Side-chain swaps in a minibinder for a gamma-glutamylcyclotransferase family protein

The binder covered a patch of this gamma-glutamylcyclotransferase family protein made of several strands, with a helix and a loop along one side. The patch offered exposed backbone for hydrogen bonds, some nonpolar side chains and a few charges. All the structures and binding outcomes here were computed, and none was measured.

The target sequence: MHLQTEKTSVFFYGLFMDEAVLASRGIRPSSAVVGYLENYGLRIGERATLVPDEGNRAYGVLMQVPADDLADLYSQDSVADYAPESIFVTLPDGRREPAVCYNLPASRLTGTNARYATDLMVLANRLGLPESYLRQIEKYLR

The starting binder, 75 residues in three helices: MSKGELFKKSLLSLAREFPGEIPSKEDQELVIKAFEQTAPLAAKKFKIPEDQVKKERKLLKRWLKARRKEAEAQQ

Computed backbone of the complex, before any changes:
Amino acid sequence: MHLQTEKTSVFFYGLFMDEAVLASRGIRPSSAVVGYLENYGLRIGERATLVPDEGNRAYGVLMQVPADDLADLYSQDSVADYAPESIFVTLPDGRREPAVCYNLPASRLTGTNARYATDLMVLANRLGLPESYLRQIEKYLR
Amino acid sequence: MSKGELFKKSLLSLAREFPGEIPSKEDQELVIKAFEQTAPLAAKKFKIPEDQVKKERKLLKRWLKARRKEAEAQQ
């Protein structure tokens, strides 16, 4: 029986924006496009999440990943607390694309992680995300 | 929070993105696509029974159809 590879549009906003990191987890997305979520904001504790944040934007990469691979990725202990959320990604051409992102419940957004914030800022800069967004990430370095 | 509340939370952005009006067939298709991508992942994560997912899908589709009729009637 031929099983169609079911692809899911997923929005990565943390270190999974790095395709090398995904490759180390056995995941090869079939596409990757920078975009943003209107009215969302980035928060970094020990790990990153997005929260509703009127008037703000959260940047990331929209990728196509097999649904089973995505579920397996977020079943791993380090990210098992993340839960899927339906969102609409704004693309460079202005179109909005339905997608999934994985977010951490507010009760789990604790602590700080300057190394994570440093790595994320380097990655965001490499991806060409706006300087104003880089400055938001920079605030988490202290 | 119950499993059902967690499942509904995974889809909460649909209500925020289309607050009160879904005037086009294209918008309806986007909402359904968003549901179909997220719902299986949320159901797996929270162990939601298939019959509950089917019920929520039917409710969403009925809600979209009703909103579309109201929008057309006001044109």

The binder's first helix lay along the target strand carrying S86 and F88, while its second reached from target P98 across P84 to A71. A script chose the swaps, always in the binder, and each variant was built on and compared with the best design so far, the template.

Predicted affinity after G4A+R16E turned out about the same, and the template stayed. Position 4 had no steady contact as glycine or alanine. R16, also in the first helix, had only grazed target Y40 and P52, so glutamate had little to lose.

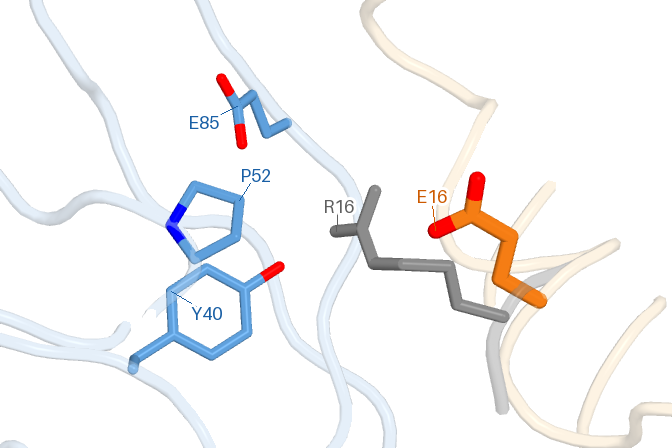
R16E near target Y40, P52 and E85, with the old side chain gray, the new one orange and target residues blue. Dashes in these pictures mark polar contacts in a single prediction; the text goes by what most predictions agree on, which may be fewer bonds.

F18Y+L30M+V31I had essentially no effect on predicted binding and was set aside. Y18 settled against target F88, and I31 brushed it. Where L30 had rested on target P98, the longer methionine also reached F88 and R96. The extra packing brought no clear gain.

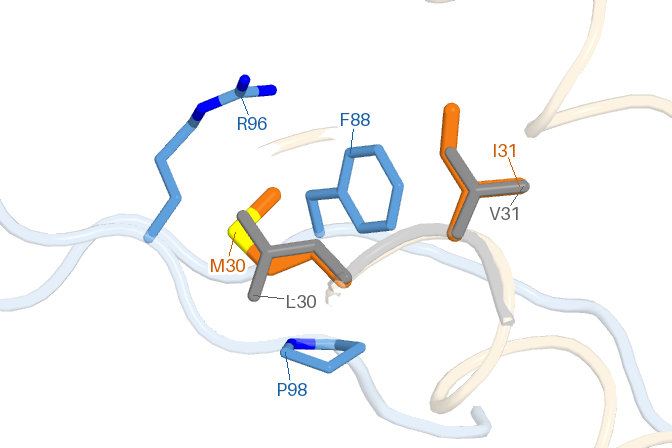
L30M and V31I with target F88, R96 and P98.

With V31I+Q52Y in place, predicted binding rose, and this became the template. Neither position, in the second and third helices respectively, touched the target steadily before or after, and binder T38 lost its hydrogen bond to target S86. The contacts did not explain the gain.

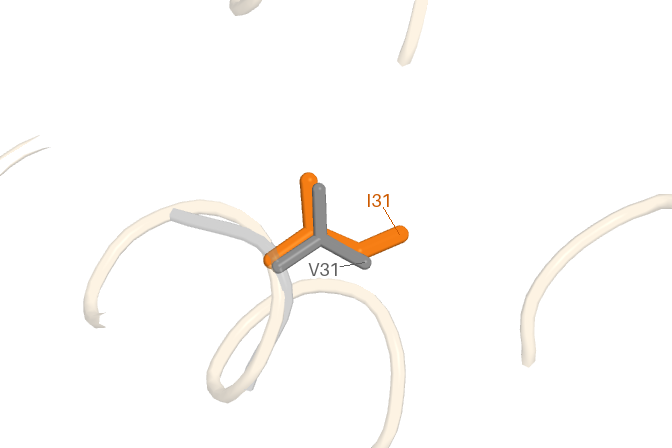
V31I, with no target residue close enough to draw.

The computed effect of R16V+A34L on binding was unfavorable. Valine gave up the hydrogen bond that R16 made to target Y40 in this template. In the second helix, A34 had barely reached target S86, F88 and P98, and leucine pressed on all three. Binder L14 came off F88, so the added bulk may have crowded a close fit.

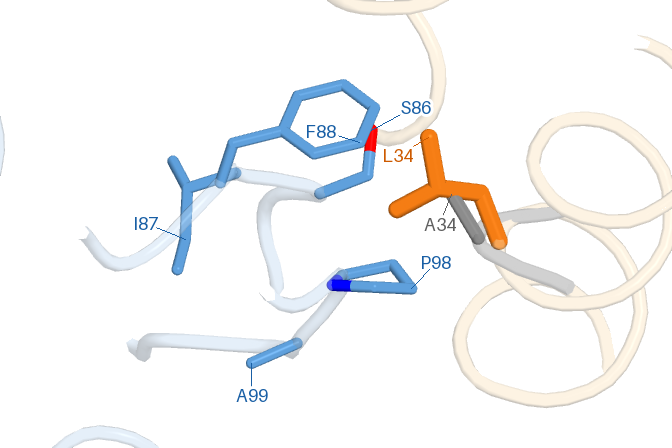
A34L with target S86, F88 and P98.

The E17Q+K33R+K45H variant probably bound worse, according to the prediction. R33 preserved the salt bridge to target E97, but neutral Q17 traded the one to R96 for backbone hydrogen bonds. K45 had bonded to the backbone of target Y74, A80 and Y82, and histidine merely lay against A83 and P84. Lysine's long reach and charged tip likely suited that cluster of carbonyls better.

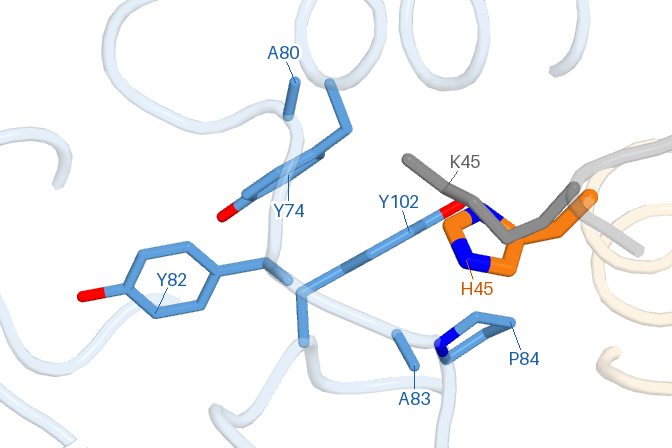
K45H with target Y74, A80, Y82, A83 and P84.

The L11W+Q37E+F46V variant was predicted to bind far worse, with no reliable placement on the target. Before the swaps, L11 had skimmed target S86, F46 had rested on A83, and Q37 had hydrogen bonded to the backbone of S9 and P98. Glutamine can both donate and accept hydrogen bonds while glutamate only accepts, which may have contributed.

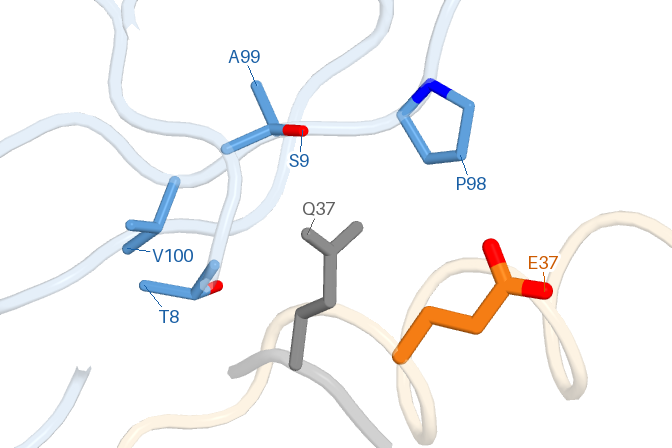
Q37E with target T8, S9 and P98.

Predicted affinity after L14Q+A34H+L41I came out far lower, again without a dependable pose. These swaps put a polar group where L14 had met target F88, a ring in A34's tight space, and an early branch where L41 had fitted among target A71, P84 and V100. Any of them could have disturbed the packing.

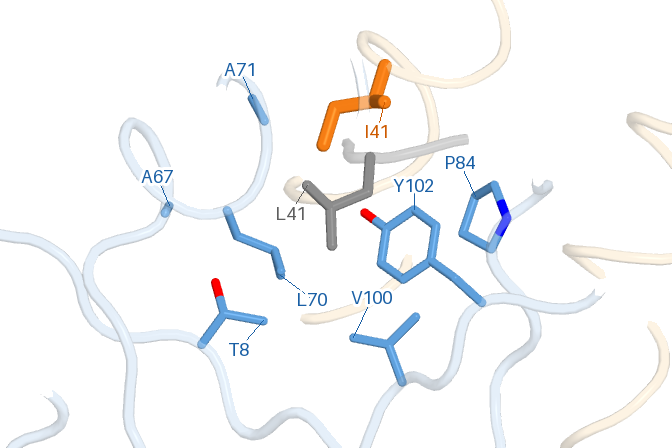
L41I with target A71, P84 and V100.

Q37M+L41M greatly weakened predicted binding and left the binder's position uncertain. Methionine could not reproduce Q37's side-chain hydrogen bonds, and at 41 it replaced a compact leucine with a flexible chain. Two neighboring anchors on the second helix had changed at once.

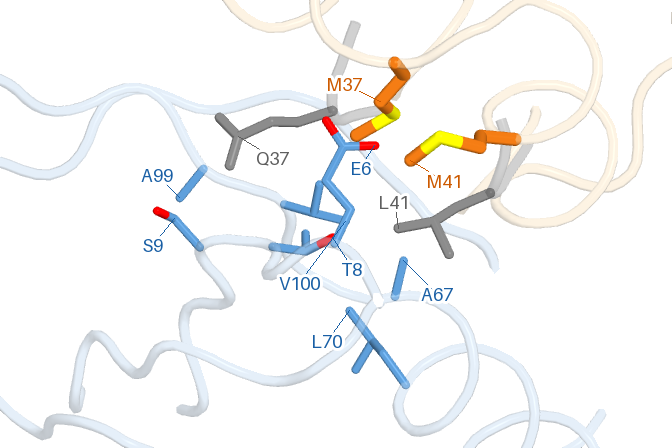
L41M and Q37M laid onto the template's pose, with target T8, S9, L70 and V100.

With E17D+L41A+K45H in place, modelled binding fell. The shorter aspartate lost the salt bridge to target R96, alanine let go of A71 and P84, and histidine held only the Y82 bond of K45's backbone set. Binder Q37 lost its backbone bonds too. All three new side chains seemed short of the reach needed.

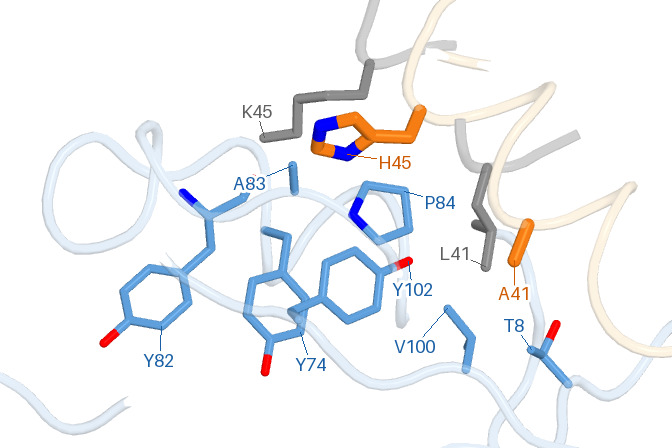
K45H and L41A with target Y74, Y82, P84 and V100.

The predicted effect of S10M+S13T+T38N was unfavorable. S10 had hydrogen bonded to the backbone of target P84 and S86, whereas methionine only grazed S86. T13 kept serine's bond to the S86 backbone and added contact with F88. N38 moved from target E85 and S86 to P84 and E85, bringing a polar amide against a proline ring.

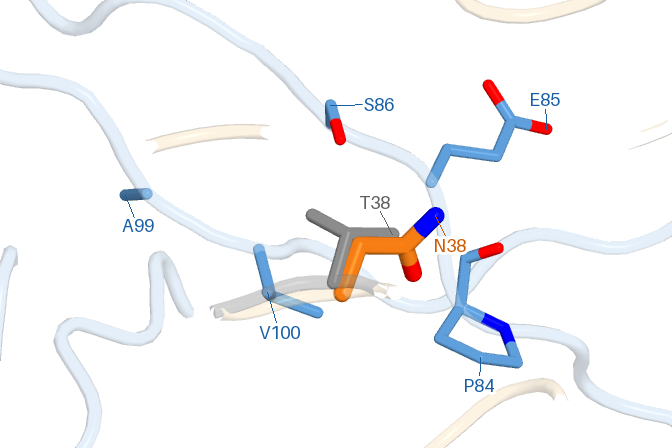
T38N with target P84, E85 and S86.

The L30M+T38V+A71L variant probably bound better, by the prediction, and became the template. M30 again spanned target F88, R96 and P98, while binder L71 made no steady contact. Valine, shaped like threonine but with a methyl for the hydroxyl, kept target E85 and S86 and added P84 and V100. That nonpolar fit was a plausible source of the gain, though it was never tested alone.

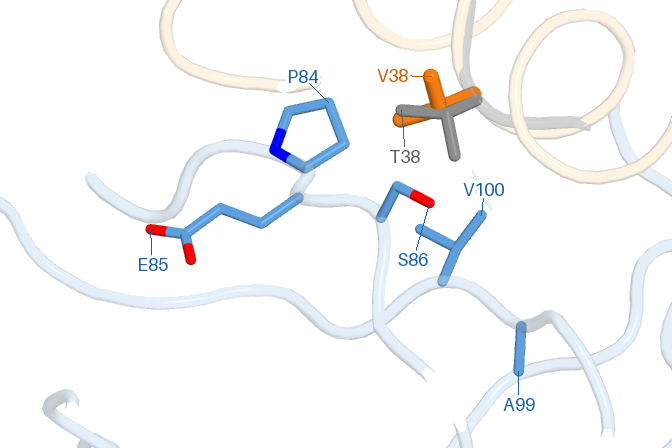
T38V with target P84, E85, S86 and V100.

The E17I+F46I variant was expected to bind far worse. I17 still touched target F88 but had no charge to pair with R96. In the loop after the second helix, I46 lost the contact that phenylalanine had made with target A83. Binder K44 also lost a salt bridge to target D72.

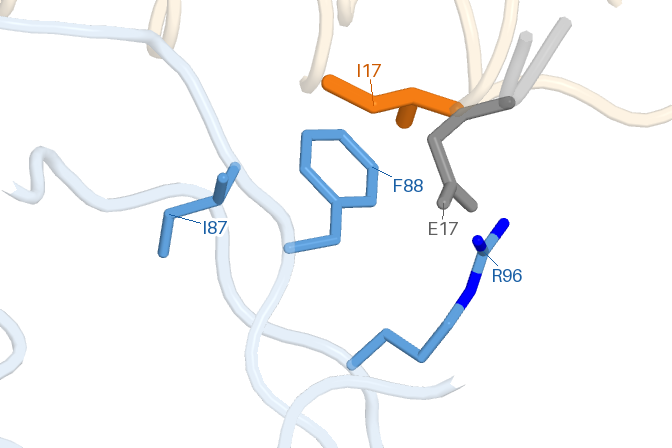
E17I with target F88 and R96.

Computed affinity after S13A+V38S turned out far lower. Alanine lacked the hydroxyl with which S13 had bonded to the target's S86 backbone. S38 gained a hydrogen bond to S86 but abandoned P84, E85 and V100. As with asparagine earlier, a polar residue seemed a poor match for this spot.

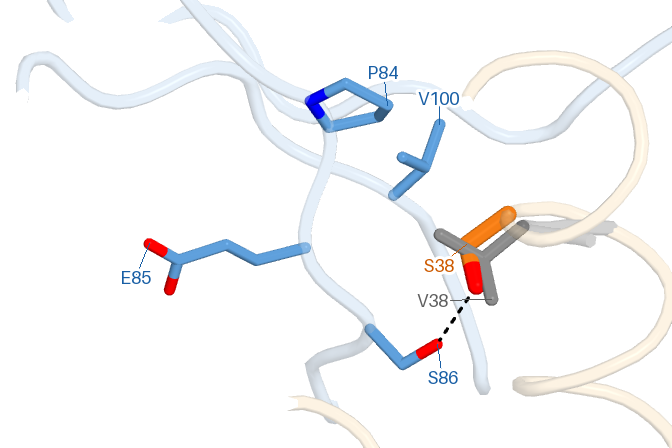
V38S with target P84, E85, S86 and V100.

L11V+R16S+A34I sharply weakened predicted binding. V11 skimmed target S86 as leucine had, and S16 lost the bond to Y40. I34 leaned on target S86 and P98 in place of F88. Its neighbors suffered, with binder K33 losing its bridge to target E97 and Q37 its bond to P98, suggesting that the larger residue had nudged the helix.

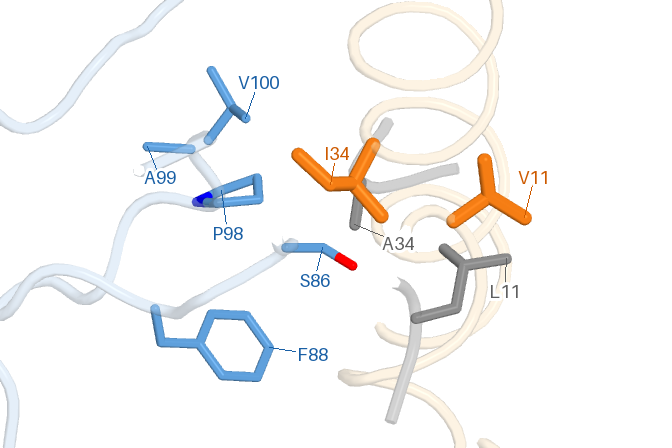
A34I and L11V with target S86, F88 and P98.

With I48N in place, predicted binding rose, and the swap was carried forward. This loop position made no steady target contact as either residue, yet the pose shifted. The first helix gave up contacts with target S86 and F88, while binder I31 gained F88, F35 gained S86 and L41 gained Y102. Asparagine often suits turns, so it may have acted through the loop's shape.

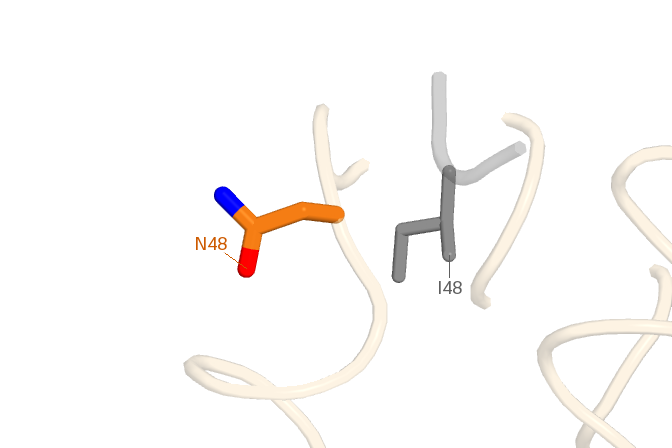
I48N, with no target residue close enough to draw.

The modelled effect of A34I+L41Y+R62F was strongly unfavorable. I34 touched more of the target, but binder Q37 again lost its bond to P98. Y41 swung toward target T8, A67 and L70, making hydrogen bonds but leaving V100 and Y102. In the third helix, phenylalanine could not keep R62's bonds to target Y40 and the N39 backbone.

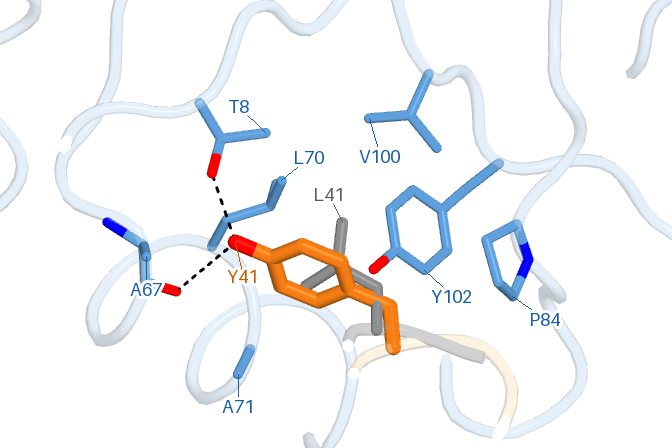
L41Y with target T8, A67, L70, V100 and Y102.

The A42S variant probably bound about equally, as computed, and the template stayed. Both small side chains only brushed target P84 from the second helix, and the hydroxyl found no target partner.

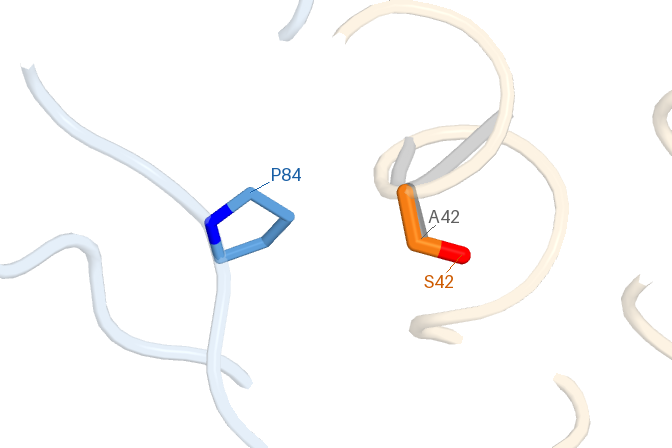
A42S beside target P84.

The A34R+Q37K+L41T variant was predicted to bind far worse. R34 bonded to target S86 and spread over I87, F88 and P98, while binder I31 and F35 lost their contacts, perhaps displaced. K37 bonded to target S9 without glutamine's two backbone links, and the smaller T41 lost A71 and V100.

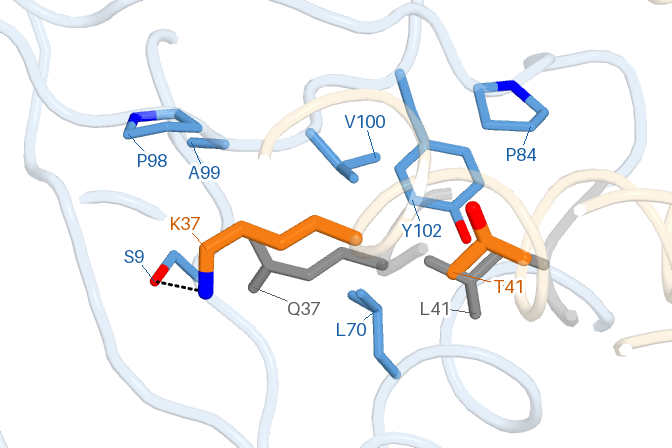
L41T and Q37K with target S9, P84, P98 and V100.

The best design overall carried L30M+V31I+T38V+I48N+Q52Y+A71L. It was predicted to bind far better than the start, with a confidently modelled interface.

Its sequence: MSKGELFKKSLLSLAREFPGEIPSKEDQEMIIKAFEQVAPLAAKKFKNPEDYVKKERKLLKRWLKARRKELEAQQ

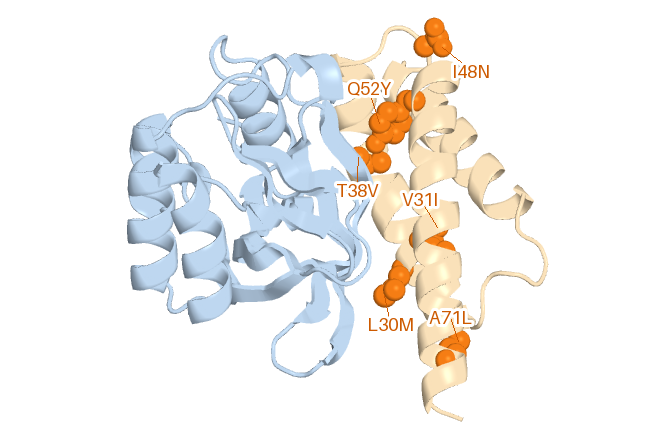
The final complex, target pale blue and binder pale orange, with side chains that differ from the start as orange spheres.

In that model the second and third helices carried the interface. The third, never displaying a contact in the starting design, set Y52 against the target's P84 backbone, E56 against S86, R62 against N39 and Y40, and W63 against F88. Its K55, K69 and E70 formed salt bridges with target E85, E54 and R96, respectively. Most of these positions went untested.

The predictions favored a snug nonpolar face on the second helix: methionine and isoleucine at 30 and 31 over target F88, a small alanine at 34, valine at 38 against target P84 and V100, and leucine at 41. Around it they favored polar residues able to reach the target's backbone, Q37 for S9 and P98 and K45 for Y74, A80 and Y82, with a positive charge at 33 facing target E97. Just beyond the helix they favored keeping F46 and placing asparagine at 48.

They argued against enlarging 34, making 38 more polar, replacing Q37, L41 or K45, and, in the earlier pose, disturbing E17's bridge to target R96. Those swaps always came with others, so the blame was shared. Extra contacts were no guarantee of better predicted binding, especially when neighboring anchors were lost.